The target was a flavin reductase from Micromonosporaceae, possibly a single domain of it.

Target sequence (residues unprefixed): MTAHVPVRPSWACAACAEDWPCDVRRAELAAEPRTSVMVFLAGHFGEAVGDLPAVPVGELYRRFLGGSSTAPARDNAKPWRRR

Starting antibody Fv (heavy chain H:, light chain L:, each numbered sequentially): VH: EVQLVESGGGLIQPGGSLRLSCAASGLTVSINNMSWVRQAPGKGLEWVSVIVPDGSAAYADSVKGRFTISRDNSKNTLYLQMNSLRAEDTAVYYCARSTSGRYSWGQGTLVTVSS VL: DIQMTQSPSSLSASVGDRVTITCQASQDIITSVNWYQQKPGKAPKLLIYDATSLQTGVPSRFSGSGSGTDFTFTISSLQPEDIATYYCQQSYELPKTFGQGTRLEIK

Predicted structure:
């Protein structure tokens, strides 16, 4: 059984291949103090910004620090430019 | 509106090779977790492969070493290269986008591996 | 690998009946279960995600419950258009795996 930790530089979950933090990891973190979780995810957000230059920083902020367990669908009416 | 359209299926002999394509519209393949999932006739669903945005991929044990998932970002198209095909690879192959482990499916393309 | 054991394999019921399908995971997967409907010749369609959440545009007669290893999918009042095969799917880890399916027919 593989832990739900990020694989760098993709930031895919090692266990489920979903965007990390995945839903399973978020459920695990829900048992921890909120301020500790925020500090933990803020550190990882900084690392992800460096690893994922094609992803807009605002999108990464919502993913790590926006409180959602899922990123918004990346399907939009217009194609991304560069990303 | 999101659409995933698979093509490239057909009849092939065992040991043969085939490349499936999945043309996407309304989503960008390069920034989504894209998967292939297959279904043998009259049978259940089996995950085959996933590619994530940085190009990393994973495969089911049953296809590892024989199948390769890839994409062409300029064409917004996902591919599955299938080599050393076997009768048990006969299935409808679905292209899918994964969002938090949930699949949004294309229509499927049939691959038949038979002598 | 996580096995998803789905029961029953087939089911026959009358219009208006309450239909229940179960799925058991071989390990604790929290709520990481999705339910799909598949009609002949068509791709699967997502109905329920994360064990209990109803997908947009899906009628409210469909519901899901459970956590851990035991999950239940329910149609509160069966309609003729609900004839299909239903699959559970775990999203907890790779390889993502499906139940073997439940074929639902009208009596």
């Amino acid at each position: 059984m593989t832990a739900h930790v990020p694989v760098r530089p993709s930031w895919a979950c090692a266990a489920c291949a979903e965007d990390w933090p995945c839903d399973v990891r978020r459920a695990e973190l829900a048992a921890e103090p909120r301020t500790s979780v925020m500090v933990f995810l803020a550190g990882h957000f900084g690392e992800a910004v460096g690893d994922l230059p094609a992803v807009p920083v605002g999108e990464l902020y919502r993913r790590f620090l926006g409180g959602s367990s899922t990123a918004p669908a990346r399907d939009n009416a217009k194609p991304w430019r560069r990303r | 509106e999101v659409q995933l359209v698979e093509s490239g299926g057909g009849l092939i002999q065992p040991g043969g090779s085939l490349r499936l394509s999945c043309a996407a519209s309304g989503l960008t393949v390069s920034i989504n977790n894209m998967s292939w999932v297959r279904q043998a006739p009259g049978k259940g669903l089996e995950w085959v492969s996933v590619i994530v945005p940085d190009g990393s991929a994973a495969y089911a044990d049953s296809v590892k070493g024989r199948f390769t998932i890839s994409r062409d970002n300029s064409k917004n198209t996902l591919y599955l290269q299938m080599n050393s095909l076997r009768a048990e690879d006969t299935a409808v192959y679905y292209c899918a986008r994964s969002t938090s482990g949930r699949y949004s499916w294309g229509q499927g393309t049939l691959v038949t591996v038979s002598s | 690998d996580i096995q998803m054991t789905q029961s029953p394999s087939s089911l026959s019921a009358s219009v208006g009946d309450r239909v229940t399908i179960t799925c058991q995971a071989s390990q604790d997967i929290i709520t990481s279960v999705n339910w799909y409907q598949q009609k002949p010749g068509k791709a699967p369609k997502l109905l329920i995600y994360d064990a209990t959440s109803l997908q947009t545009g899906v009628p409210s007669r469909f519901s899901g419950s459970g956590s851990g290893t035991d999950f239940t999918f329910t149609i509160s009042s069966l309609q003729p258009e609900d004839i299909a095969t239903y699959y559970c799917q775990q999203s907890y880890e790779l390889p993502k795996t499906f139940g073997q399916g439940t074929r639902l027919e009208i009596k």

All structures and binding outcomes here were computed, not measured.

The first design swapped H:I to L at position 31 and H:R to G at 97. H:I31 had rested against R74 and hydrogen-bonded to it through the backbone, while H:R97 had grazed A73 and R74. The prediction was reduced binding, so the starting antibody remained the baseline. H:L31 kept its contacts, but H:N33 lost a hydrogen bond to D19, possibly because removing the arginine loosened the neighbouring loops.

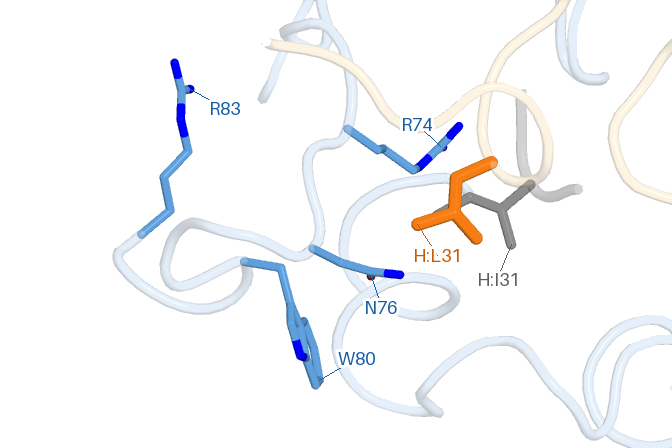
H:I to L at position 31 near R74 and W80, with the old side chain gray, the new one orange and target residues blue. Dashes in these pictures mark polar contacts in a single prediction; only those that persist from model to model count as bonds in the text.

Next came H:S to A at position 100, H:G to R at 101, L:S to A at 32 and L:Y to L at 92. Both heavy-chain residues had bonded to E18 through their backbones. Both light-chain residues had touched V24, with L:Y92 also bonding to H4. Predicted affinity turned out lower. The pose shifted, and H:R101 traded E18 for a salt bridge with D23, near the like-charged R26. H:S98 also lost E18, suggesting that the new pairing was poor compensation.

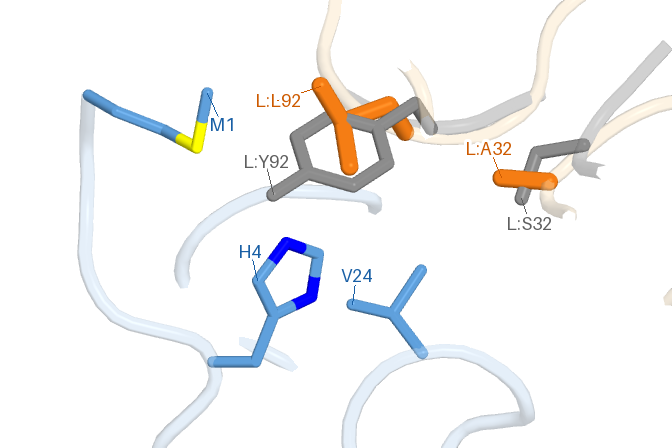
L:Y to L at position 92 and L:S to A at 32, with H4 and V24.

The third design combined H:N to D at position 32, H:P to G at 53, H:T to S at 99 and L:L to D at 94. Only L:L94 had substantial contacts, pairing backbones with A15 and lying against C16 and A17. The variant was predicted to associate far less readily than the baseline, and could not be placed reliably. Aspartate may have suited that small nonpolar patch poorly.

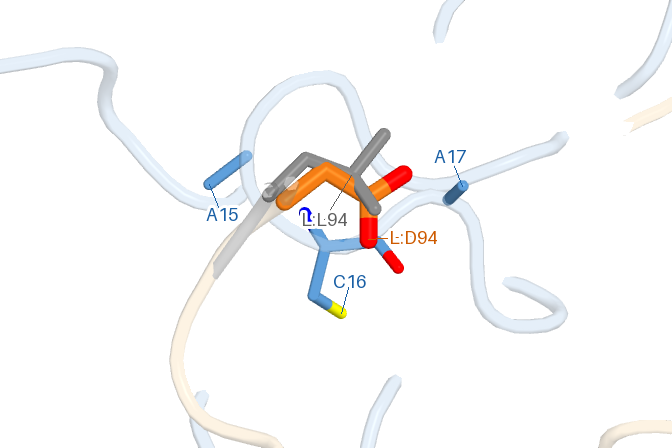
L:L to D at position 94, with A15, C16 and A17.

The fourth swapped H:D to H at position 54 and L:Y to A at 92, where the old residues had engaged S10 and H4/V24, respectively. Predicted binding was about the same, and the baseline stayed. H:H54 touched P9 and S10 and bonded to the D51 backbone, while L:A92 kept only glancing contacts. Gain and loss may have cancelled.

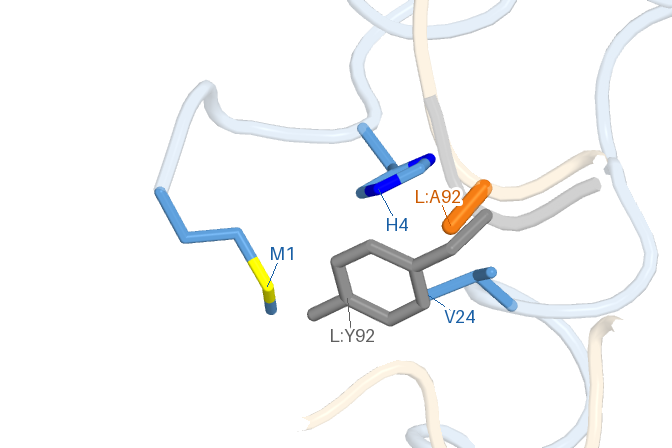
L:Y to A at position 92, with H4 and V24.

The fifth made H:I to Y at position 31, H:N to E at 32, L:S to L at 91 and L:E to I at 93. The heavy pair had contacted R74, and the light pair C16 and A15. Computed affinity came out lower. In a shifted pose, L:I93 reached T2, but H:Y31 left R74 for R83 and H:E32 found no partner. Losing R74 plausibly contributed.

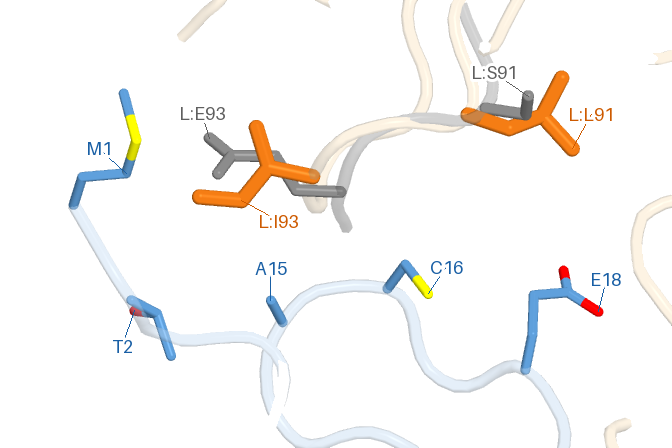
L:E to I at position 93 and L:S to L at 91, with T2, A15 and C16.

The sixth swapped H:G to L at position 26, H:D to L at 54, H:S to Q at 100 and L:Y to N at 92. These residues had hydrogen-bonded to N76, S10, E18 and H4, respectively. The variant was predicted to associate more readily and became the baseline. H:Q100 kept E18, bonded to the D19 and D23 backbones and lay against C22 and D23. H:L54 met the nonpolar P9 and L52, L:N92 kept H4, and H:L26 only brushed A77. Glutamine's longer reach probably helped, though no swap was isolated.

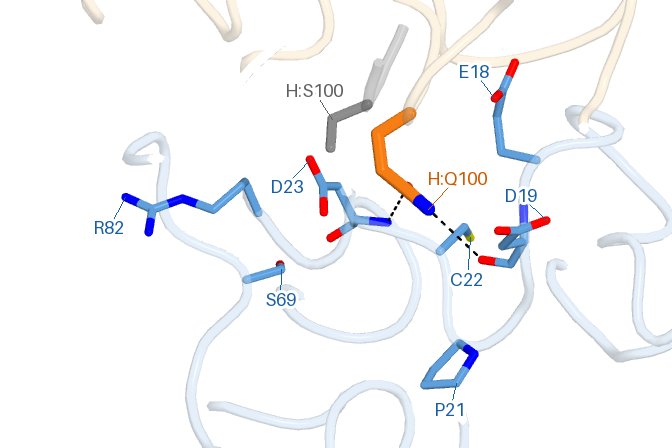
H:S to Q at position 100, with E18, D19, C22 and D23.

The seventh tried H:L to H at position 54, H:S to A at 98, H:Y to S at 103 and L:L to K at 94. H:L54 had touched P9 and L52, H:S98 had bonded to E18, and L:L94 had covered A15 through A17. The prediction was greatly reduced binding, with no dependable pose. Histidine had been tolerated earlier, so the lost serine hydroxyl and the charge at L:94 were likelier causes.

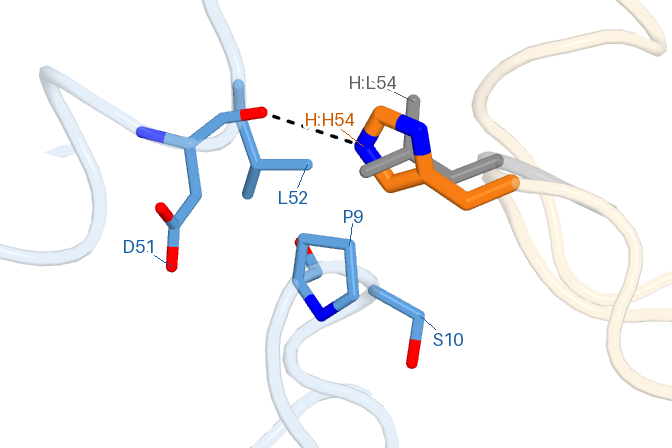
H:L to H at position 54, with P9, S10 and L52.

The eighth swapped H:L to N at position 27, then without a steady partner, and H:N to E at 33, which had bonded to D19. Predicted affinity was far lower, and the complex was left uncertain. Glutamate would likely have been repelled by E18 and D19.

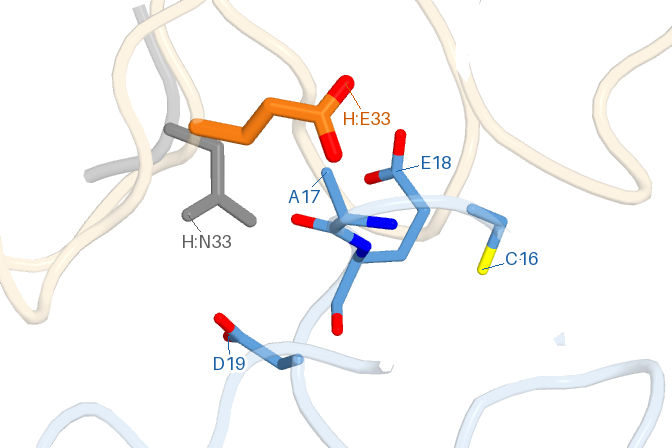
H:N to E at position 33, overlaid on the earlier pose beside E18 and D19.

The ninth paired H:R to W at position 102 with L:E to V at 93. H:R102 had sat near the like-charged R74, and L:E93 had skimmed A15 and C16. The variant was expected to associate far less readily, and no trustworthy pose emerged. The old contacts did not explain this.

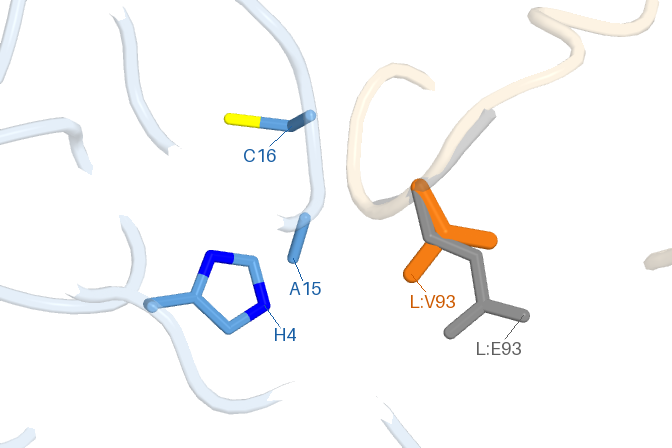
L:E to V at position 93, with H4, A15 and C16.

The tenth swapped H:S to N at position 98 and H:G to W at 101, both previously bonded to E18. The model called for much weaker binding. The pose moved, H:W101 settled against R62, R63 and N76, and all the E18 hydrogen bonds from positions 98, 100 and 101 disappeared. The loop apparently could not hold E18 with larger residues there.

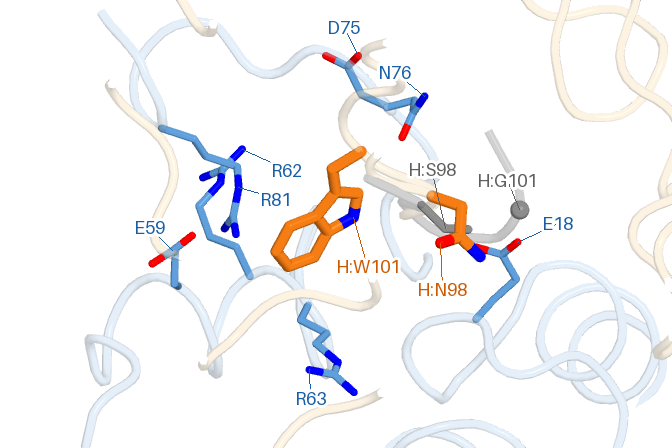
H:G to W at position 101 and H:S to N at 98, with the old binder overlaid on the new pose near E18, R62 and R63.

The eleventh made H:L to I at position 54, beside P9 and L52, and H:G to Y at 101, beside E18. Computed affinity fell sharply, with no reliable placement. Bulk replacing glycine again seemed the likelier culprit, although isoleucine's branching may have mattered.

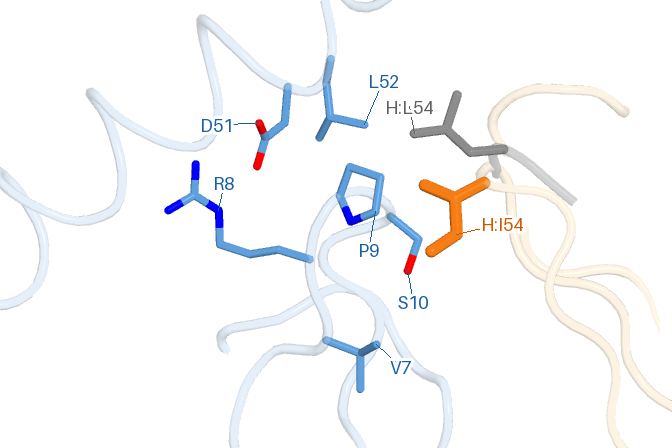
H:L to I at position 54, overlaid on the earlier pose with P9 and L52.

The twelfth swapped H:L to D at position 54, H:Q to S at 100, L:Q to E at 55 and L:N to Y at 92. L:Q55 had no steady partner, while the others had engaged P9/L52, the E18 to D23 stretch and H4. The variant was predicted to associate less readily. The pose shifted and the three restored residues resumed their original contacts, suggesting that regaining S10 and V24 did not repay the losses.

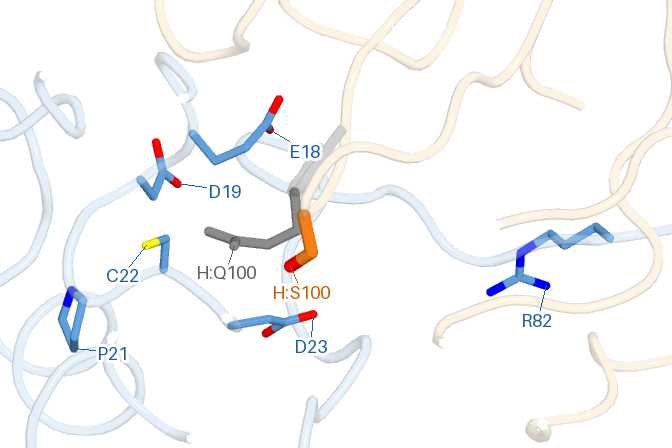
H:Q to S at position 100, with E18, D19, C22 and D23.

The thirteenth combined H:L to S at position 27, which lacked steady contacts, with H:R to F at 102, near R74. The prediction was far weaker binding, without a credible pose. Both positions had now been changed in repeated failures, perhaps because the originals supported loop shape.

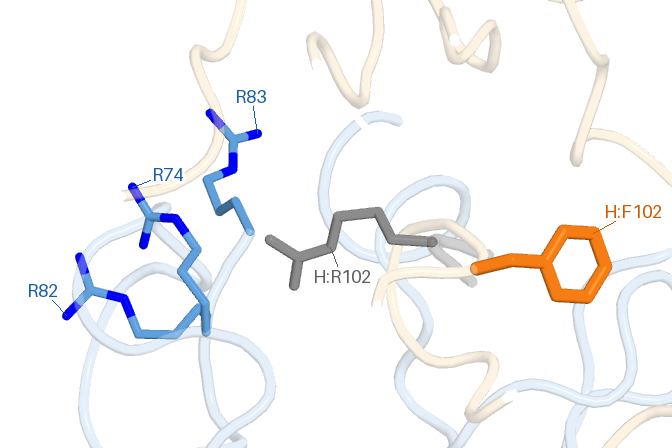
H:R to F at position 102, overlaid on the earlier pose with R74, R82 and R83.

The fourteenth swapped H:L to Q at position 54, against P9 and L52, and L:S to A at 91, which had grazed C16. Predicted affinity turned out higher, making this the baseline. H:Q54 lay against S10 and L52, and L:A91 brushed C16 and V24. Elsewhere, H:L26 engaged N76 and H:T28 bonded to the A77 backbone. Glutamine may have suited this mixed polar and nonpolar patch, though the gain could have been indirect.

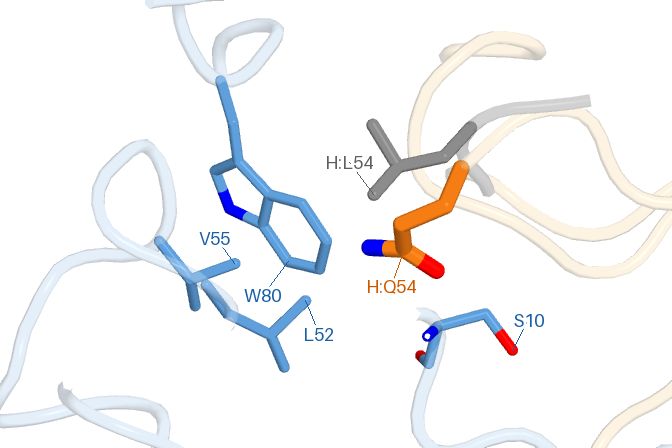
H:L to Q at position 54, with the old binder overlaid on the new pose beside S10 and L52.

The fifteenth made H:Q to D at position 54 and H:Q to S at 100, which had touched S10/L52 and the E18 to D23 stretch. The variant was predicted to associate far less readily. The shorter replacements kept only S10 and E18, and the H:T28 bond to A77 vanished. Reach seemed important at one or both positions.

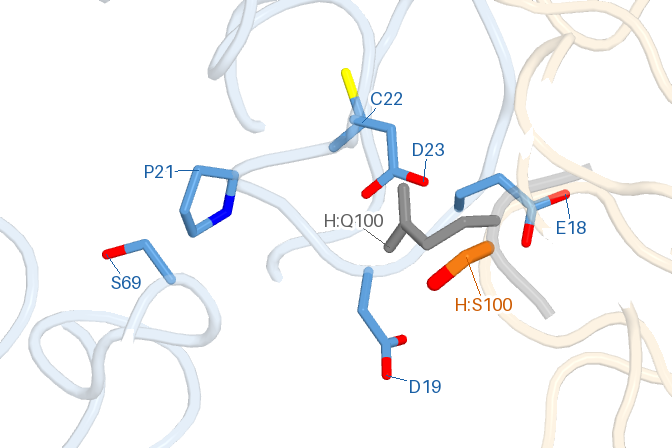
H:Q to S at position 100, with D19, C22 and D23.

The sixteenth swapped H:N to R at position 33, H:T to L at 99, H:Q to S at 100 and L:N to Y at 92. H:N33 and H:Q100 had both bonded to D19, H:T99 had grazed E18, A71 and A73, and L:N92 had held H4. The call was much weaker predicted binding. H:R33 formed a salt bridge with D19, but the pose shifted, H:S100 kept only E18, and H:L26 lost N76. Charge pairing apparently could not offset the disrupted fit.

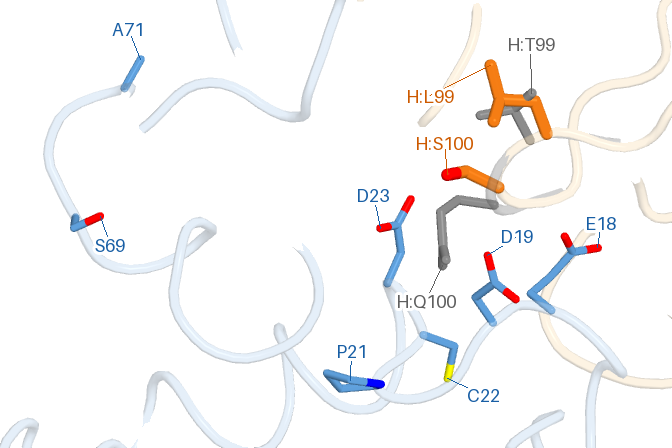
H:Q to S at position 100 and H:T to L at 99, with E18, D23 and A71.

The seventeenth tried H:N to D at position 33, the partner of D19, and H:S to A at 56, lightly touching S10. Computed affinity was far lower, and the pose was unresolved. Aspartate probably replaced a hydrogen-bond donor with a repelling charge.

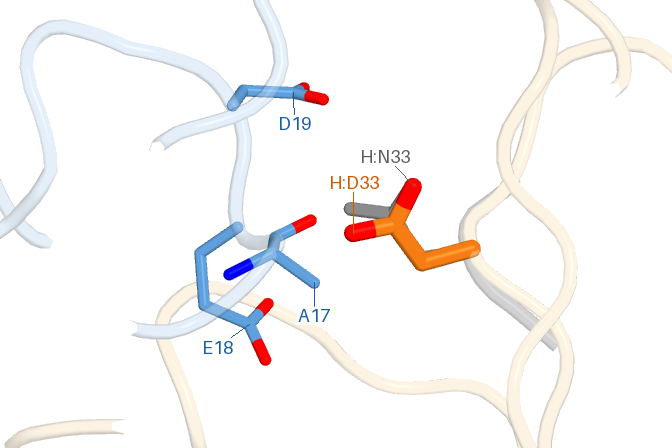
H:N to D at position 33, overlaid on the earlier pose with E18 and D19.

The fourteenth design was best overall, predicted to bind far better than the start, with a confidently modelled interface. It carried H:L26, H:Q54, H:Q100, L:A91 and L:N92.

Final sequence: VH: EVQLVESGGGLIQPGGSLRLSCAASLLTVSINNMSWVRQAPGKGLEWVSVIVPQGSAAYADSVKGRFTISRDNSKNTLYLQMNSLRAEDTAVYYCARSTQGRYSWGQGTLVTVSS VL: DIQMTQSPSSLSASVGDRVTITCQASQDIITSVNWYQQKPGKAPKLLIYDATSLQTGVPSRFSGSGSGTDFTFTISSLQPEDIATYYCQQANELPKTFGQGTRLEIK

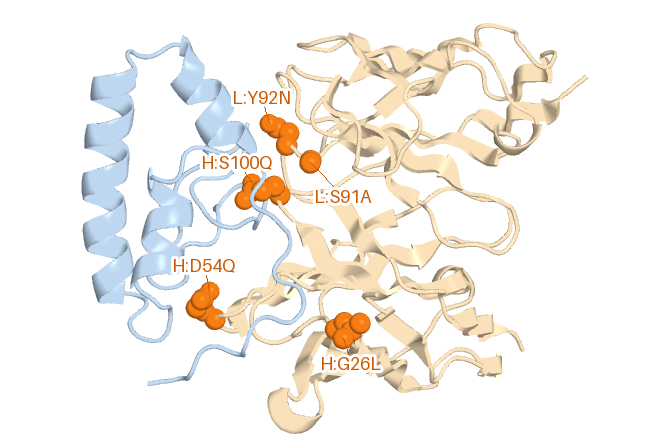
The final complex, with the target pale blue, the binder pale orange and the changed side chains as orange spheres.

The predictions favored neutral hydrogen bonding around the target's acidic E18, D19 and D23: asparagine at H:33, serine at H:98, a long glutamine at H:100 and glycine at H:101. L:K96, never varied, supplied a salt bridge to E18. They also favored leucine at L:94 against A15 through A17, and an uncharged side chain reaching L52 from H:54, preferably glutamine. H:L26, H:T28, H:I31, H:N32 and H:R97 held the target's R74 to W80 loop, and H:R102 bonded to the A71 backbone.

Predicted binding suffered in designs with charge at H:33 or L:94, bulk at H:101, a return to serine at H:100, aromatics at H:102 or polar residues at H:27. Because swaps always came in groups, each of these preferences remained an inference.